# Shaping a minibinder against an Actinomadura substrate-binding protein

The target is a substrate-binding domain-containing protein from Actinomadura, and the sequence used may represent just one domain of it.

Target sequence: MLIDRASSDTCSAQVDHVAGGEIAAAYLLGIGRERVAFVTGVPEPQPCVERRDGAARTIVEAGLGKPRTLVKDALSPTEGQAAAHQIMAMSPRPDGVFCANDLLAIGLINELTRLGVRVPEDVAVIGYDDIELAASAAVPLTTVRQPRRELGWEAAELAMAEIGEGASHQHRQVVQRPELVIRESA

The starting design is a 69-residue minibinder: DDDDDFVDFVAFFPMTRGGRDYVAVVLFLLTPDGDPRQVVVIFPADEPPKTNEDRADEAVAAYRRARRQ

Modelled complex:
Amino acid sequence: MLIDRASSDTCSAQVDHVAGGEIAAAYLLGIGRERVAFVTGVPEPQPCVERRDGAARTIVEAGLGKPRTLVKDALSPTEGQAAAHQIMAMSPRPDGVFCANDLLAIGLINELTRLGVRVPEDVAVIGYDDIELAASAAVPLTTVRQPRRELGWEAAELAMAEIGEGASHQHRQVVQRPELVIRESA
Amino acid sequence: DDDDDFVDFVAFFPMTRGGRDYVAVVLFLLTPDGDPRQVVVIFPADEPPKTNEDRADEAVAAYRRARRQ
Repeated sequence: MLIDRASSDTCSAQVDHVAGGEIAAAYLLGIGRERVAFVTGVPEPQPCVERRDGAARTIVEAGLGKPRTLVKDALSPTEGQAAAHQIMAMSPRPDGVFCANDLLAIGLINELTRLGVRVPEDVAVIGYDDIELAASAAVPLTTVRQPRRELGWEAAELAMAEIGEGASHQHRQVVQRPELVIRESA
Repeated sequence: DDDDDFVDFVAFFPMTRGGRDYVAVVLFLLTPDGDPRQVVVIFPADEPPKTNEDRADEAVAAYRRARRQ
């Protein structure tokens, strides 16, 4: 009987989060946004650092200067609501916002809407993950999707190859590119 | 306490290697820090557990045992 003690530390499939940040920023620039802010939380997970870095590099390379980063106490909808108030107090106000995850984005959009700000018309908002709620939110969320089926298949194939190759197996890490899902928030 | 990663999604991939059939169970986990991870547990399809529900339960249990050691 082969019940392997699978470990994510030997072979893994991951997402290119830097590319995810680049994709989100490039889209905001492509729809004409010029004052982009990034919203994240503490402790900041490494994937979120990578998303921020990719977005920042894209914006700087476009000649728009370093984007403002708003650091919240968590990656939660409540902290997204708090970020809305922070954004409204900025001068000049951001016209595009990239949130480290969908939960921040949903909370942000909800509070912007309560404040009378139109999304995407006044402020475009992009999230990250493509959680189940993203499609069914009141403003359906434009977000960067992690390709779960492809990641799962690659992880399964790597694990199976690792078992079959035994001691001669080289550990590999397969990195998948994320995909932009365009909805209504941006 | 129960500081385990959150299981976000479970996928099942039937696979064949060396003329034998397997089911790879992929656990999509979120660490307490929010980092996504995949953990794979491979079952021979011709041995218990024989249902994907039971395979998923055993895969989660096996992962949690391995993490605590």

The site centres on a target helix that includes R148 through I163, flanked by an N-terminal strand and loops near P45 and I131. The binder lays three strands against this surface. All structures and binding outcomes described here are computed, and none has been measured.

Each candidate is built from, and compared with, the best design so far. Edited positions belong to the binder, and the residues they touch belong to the target.

## 1. Positions 33 and 42

The first candidate combines D to F at position 33 with I to E at position 42. D33, in a loop, grazes P45, while I42, on the third strand, rests against A159, M160 and I163.

The candidate ranks lower and is set aside. The model cannot place it reliably, so its contacts are unknown. A charge facing that hydrophobic patch is a plausible cause, although F33 may contribute.

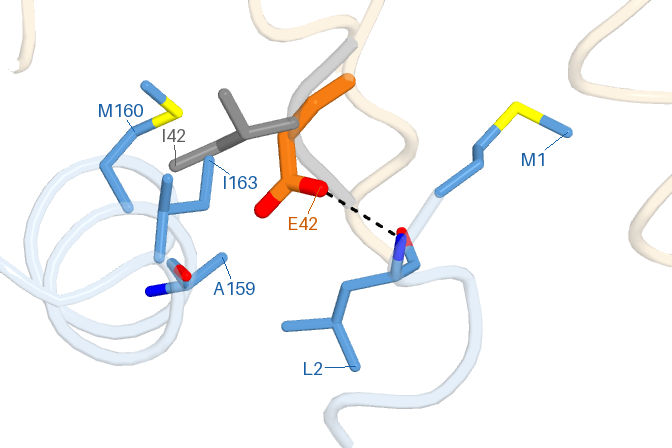
The I to E edit at position 42 near target A159, M160 and I163, with the old side chain gray, the new one orange and target residues blue. Only one of the repeated predictions is pictured each time, with dashes for its possible hydrogen bonds; a bond that most other predictions lack is treated as absent in the text.

## 2. Positions 28 and 33

Here the edits are F to W at position 28 and D to G at position 33. F28, on the second strand, contacts R148, L151 and G152, and D33 lies at the edge of P45.

Predicted binding is much stronger, and both edits are carried forward. W28 meets Q146 and R148, and G33 brushes A74 and L75. The binder's P32 gains a backbone hydrogen bond with target S76, and its D35 reaches target P45. A broader ring and a more flexible loop may both help, but their effects cannot be separated.

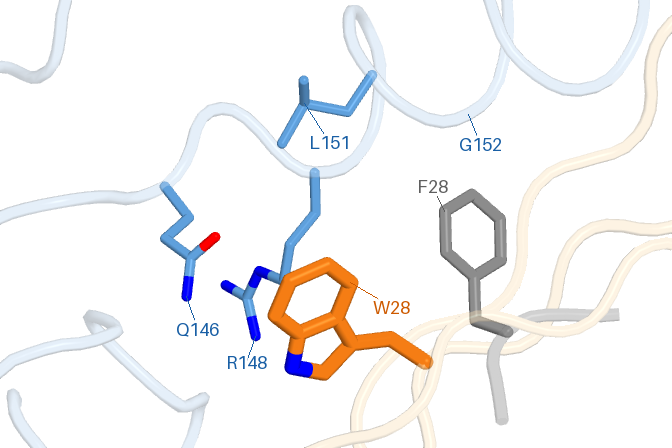
The F to W edit at position 28, with target Q146, R148, L151 and G152.

## 3. Positions 13 and 58

This candidate pairs F to H at position 13 with E to D at position 58. F13, on the first strand, lies against R149, G152 and W153. E58, in the binder's helix, has no lasting contact with the target.

Together the edits are predicted to be severely damaging, and they are dropped. H13 keeps only W153, the binder's M15 loses that same target residue, and D58 stays out of contact. The smaller, more polar ring probably covers the helix poorly, though an indirect effect of D58 remains possible.

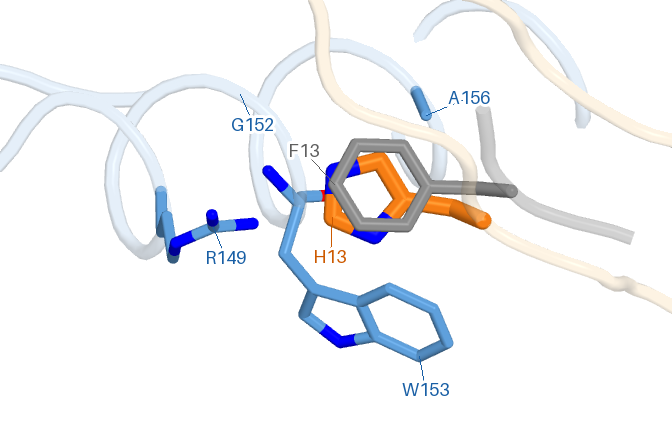
The F to H edit at position 13, with target R149, G152 and W153.

## 4. Position 37

The single edit is R to I at position 37, on the third strand, where arginine only skims A6.

This edit is predicted to be advantageous and is kept. I37 itself merely grazes R5, but backbone hydrogen bonds appear between binder G33 and target L75, and between binder I42 and target L2, while binder P32 loses its bond. Isoleucine suits strands, so it may help by steadying this edge of the sheet. It also removes a positive charge near target R5.

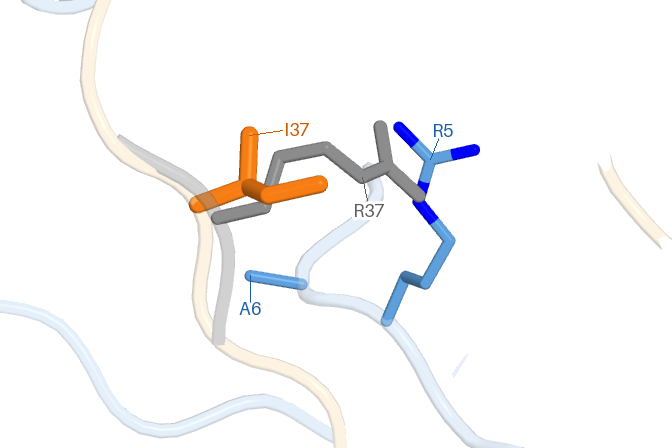
The R to I edit at position 37, beside target R5 and A6.

## 5. Position 35

The next edit is D to T at position 35. This loop aspartate touches P45 and C48, forms a salt bridge with R51 and hydrogen-bonds to N101, although it sits near the similarly charged D129.

Predicted binding is weaker, so aspartate stays. T35 holds no persistent contact, and the binder's W28 and P36 lose target Q146 and D129, respectively. The carboxylate's polar partners apparently outweigh the nearby repulsion.

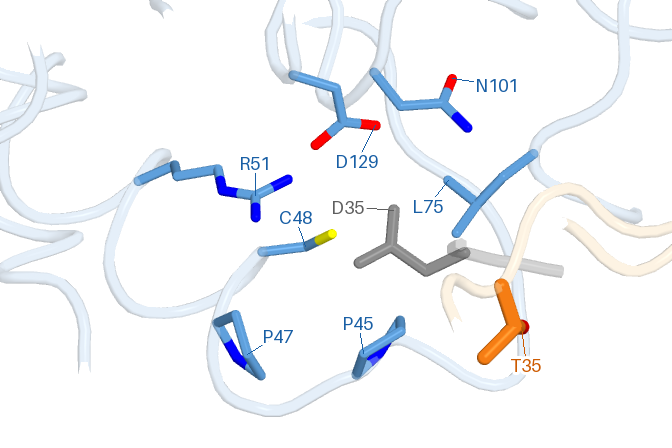
The D to T edit at position 35, with target P45, C48, R51, N101 and D129.

## 6. Positions 11 and 26

Two tyrosines enter, through A to Y at position 11 and V to Y at position 26. A11, on the first strand, hardly reaches R149, and V26, on the second, sits over G152.

The candidate ranks about level with the best design so far and is not adopted. Y11 contacts R148 and R149, and Y26 spans L151, G152 and A155. However, the binder's F9, W28 and D35 each give up a contact, so gains and losses may cancel.

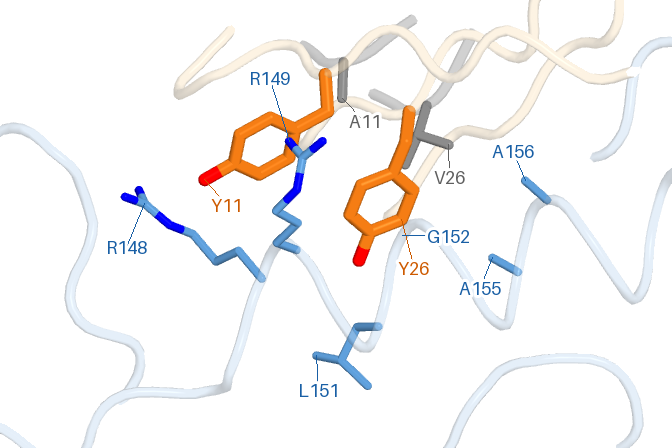
The A to Y edit at position 11 and V to Y edit at position 26, with target R148, R149, L151, G152 and A155.

## 7. Positions 8 and 22

The edits are D to E at position 8 and Y to H at position 22. D8, on the first strand, touches I131 and E132, hydrogen-bonds to the E132 backbone and forms a salt bridge with R148. Y22, on the second, leans on M160.

This pair ranks far lower and is discarded. Both new residues retain the old contacts, but E8 brings its charge close to that of E132, and binder G33 loses its backbone bond to target L75. Repulsion may contribute, though these modest shifts do not fully explain the drop.

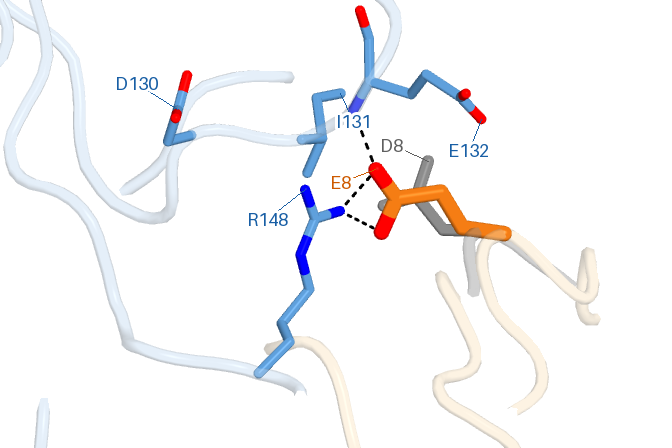
The D to E edit at position 8, with target I131, E132 and R148.

## 8. Positions 40 and 63

This candidate carries V to G at position 40 and Y to K at position 63. V40, on the third strand, contacts A155 and A156 and shares a backbone hydrogen bond with target D4. Y63, in the binder's helix, lies against R5.

The combination is predicted to be damaging and is left behind. G40 only brushes the target's N-terminal strand, and binder I42 loses its backbone bond to target L2, although K63 gains a salt bridge with target D4. Glycine probably removes hydrophobic cover and loosens the strand pairing, but its effect is not isolated.

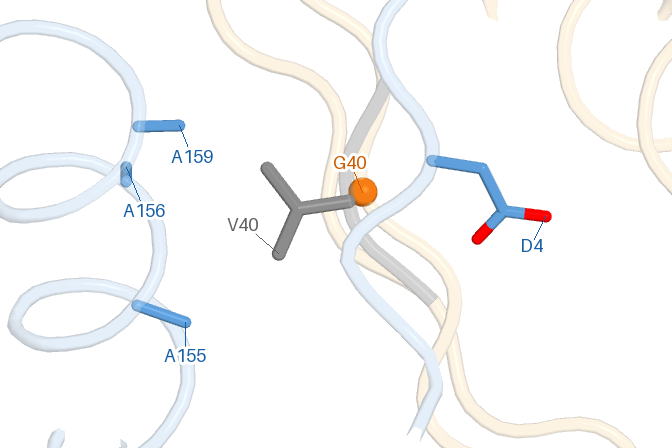
The V to G edit at position 40, with target D4, A155, A156 and A159.

## 9. Positions 11 and 38

Here A to F at position 11 accompanies Q to M at position 38. A11 makes only glancing contact with R149, while Q38, on the third strand, hydrogen-bonds to the backbone of G152.

Predicted binding is stronger, and this becomes the best design so far. F11 lies along R148 and R149, and M38 contacts L151 and A155. The binder's F9 shifts toward target I131 and E132, while its D8 loses the salt bridge to R148. Added nonpolar contact from either edit could explain the gain.

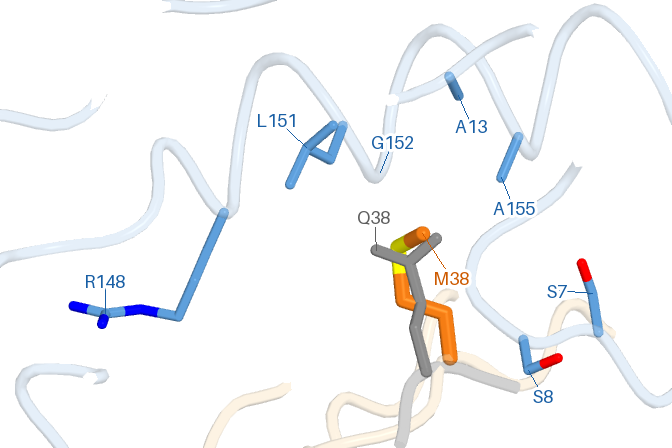
The Q to M edit at position 38, with target L151, G152 and A155.

## 10. Position 8

D to E at position 8 is now made alone. The aspartate touches I131 and hydrogen-bonds to the backbone of E132, close to that residue's negative charge.

The edit is predicted to be strongly damaging and is not retained. E8 keeps these interactions and presses against E132, while binder F9 loses target I131 and binder D35 loses its salt bridge with target R51. One extra methylene may be enough to shift how the binder sits.

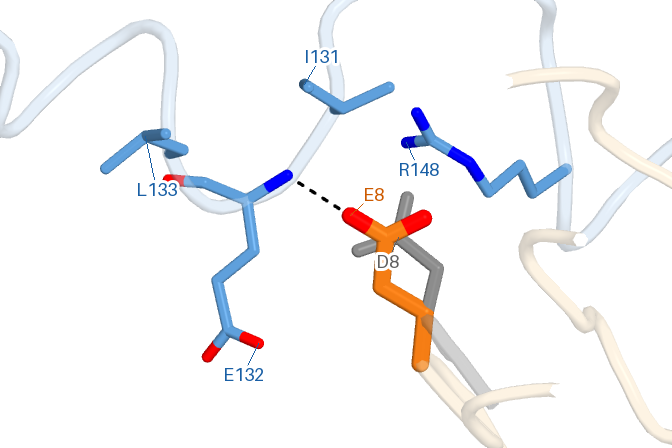
The D to E edit at position 8, with target I131, E132 and R148.

## 11. Positions 8 and 62

D to E at position 8 is next combined with A to L at position 62. D8 contacts I131 and the E132 backbone, whereas A62, in the binder's helix, has no regular partner on the target.

Predicted binding is much weaker, and neither edit is kept. L62 reaches M1, and E8 keeps the backbone bond, but binder D35 again loses target R51. The close approach of like charges at E132 is absent here, so side-chain length fits the glutamate results better than repulsion alone.

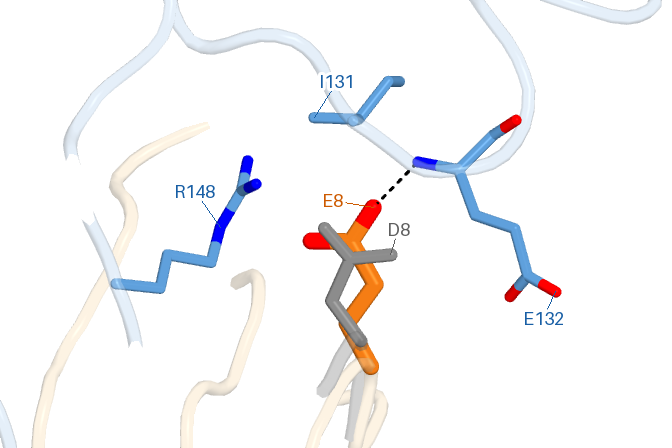
The D to E edit at position 8, beside target I131, E132 and R148.

## 12. Position 9

The edit is F to W at position 9, where the first-strand phenylalanine nestles against I131, E132 and R148.

The candidate ranks lower, so phenylalanine remains. W9 keeps E132 and R148 but loses I131, and the binder's D35 and P36 lose target R51 and D129, respectively. New contacts appear elsewhere, yet the larger ring seems to fit this spot less well.

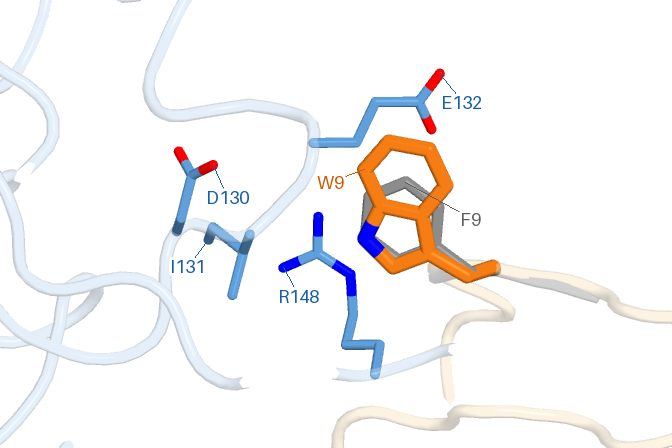
The F to W edit at position 9, with target I131, E132 and R148.

## 13. Position 38

This candidate makes the edit M to S at position 38, where methionine covers L151 and A155.

Serine is predicted to be tolerated, with little change in rank, and methionine is retained. S38 only skims G152 and A155, while binder D35 gains a hydrogen bond to target Q146. The methionine contacts appear dispensable, which points indirectly to F11 as the source of the gain in candidate 9.

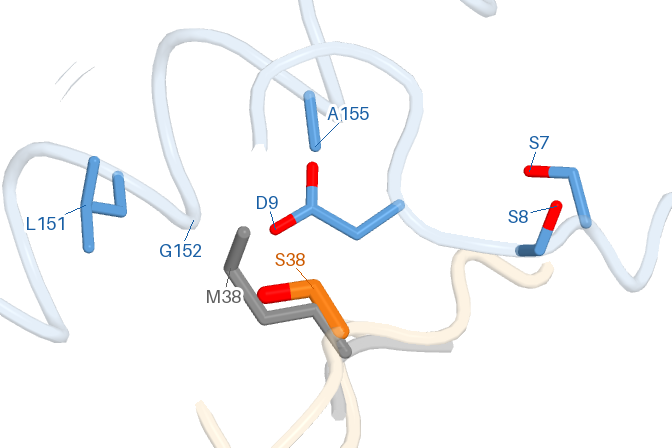
The M to S edit at position 38, with target L151, G152 and A155.

## 14. Positions 11 and 47

The edits are F to A at position 11 and E to K at position 47. F11 rests along R148 and R149, while the binder's loop residue E47 makes no sustained contact.

Predicted binding is weaker, and both edits are dropped. A11 scarcely reaches R149, and K47 remains out of contact. Binder F9 leaves target I131 and E132, and binder D8 regains its salt bridge with R148. Losing the ring is the likelier cause, although the charge reversal could also matter.

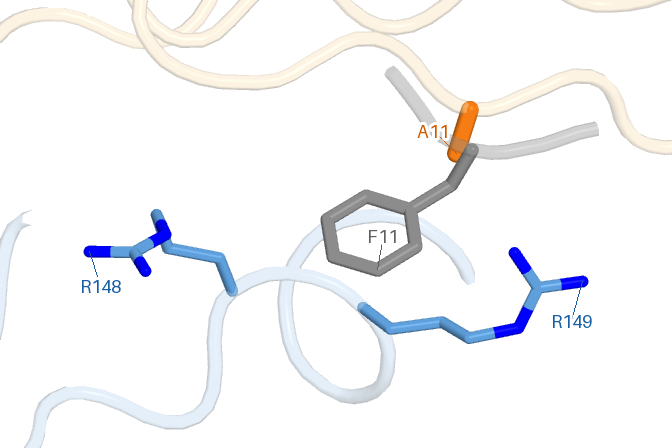
The F to A edit at position 11, with target R148 and R149.

## 15. Positions 9 and 33

This candidate joins F to K at position 9 with G to L at position 33. F9 contacts I131, E132 and R148, and G33 lightly touches L75.

It ranks lower and is not adopted. K9 retains only E132, L33 forms a backbone hydrogen bond with L75, and binder D35 loses its salt bridge with target R51. As with W9, lost contact with I131 may matter, but L33 could share responsibility.

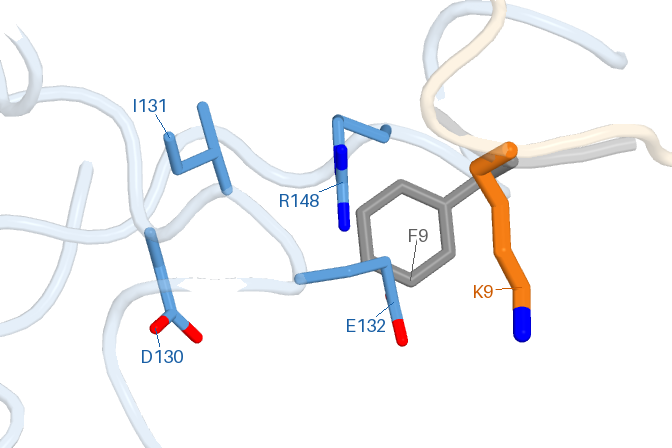
The F to K edit at position 9, with target I131, E132 and R148.

## What the predictions favor

Candidate 9 is the best design overall. It carries F11, W28, G33, I37 and M38, ranks far above the starting design and has a confidently predicted interface.

Final sequence: DDDDDFVDFVFFFPMTRGGRDYVAVVLWLLTPGGDPIMVVVIFPADEPPKTNEDRADEAVAAYRRARRQ

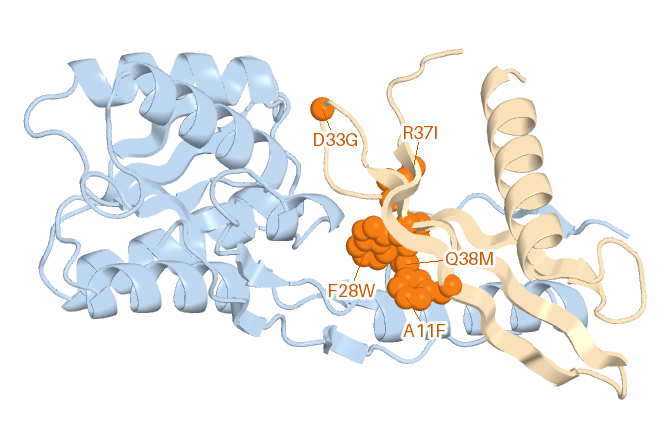
The whole final complex, with the target pale blue, the binder pale orange and side chains that differ from the start shown as orange spheres.

The predictions favor broad nonpolar coverage of the target helix. Aromatic rings at binder positions 9, 11, 13 and 28 cover the region around target I131, R148, R149 and W153, and the binder's M15, V40 and I42 continue that coverage toward target M160 and I163. Ring choice matters, since phenylalanine outranks tryptophan at position 9, and paired tyrosines at 11 and 26 bring no net gain.

At the margins, the predictions favor aspartate at binder position 8, beside the target's E132 backbone, and at position 35, facing target R51. Isoleucine is preferred to arginine at 37, glycine at 33 belongs to a favorable pair of edits, and position 38 accepts methionine or serine.

The clearest edit to avoid is glutamate at position 8, followed by threonine at 35 and tryptophan at 9. Evidence from paired edits also argues, less firmly, against trading the binder's hydrophobic residues at 9, 11, 13, 40 and 42 for small, polar or charged ones.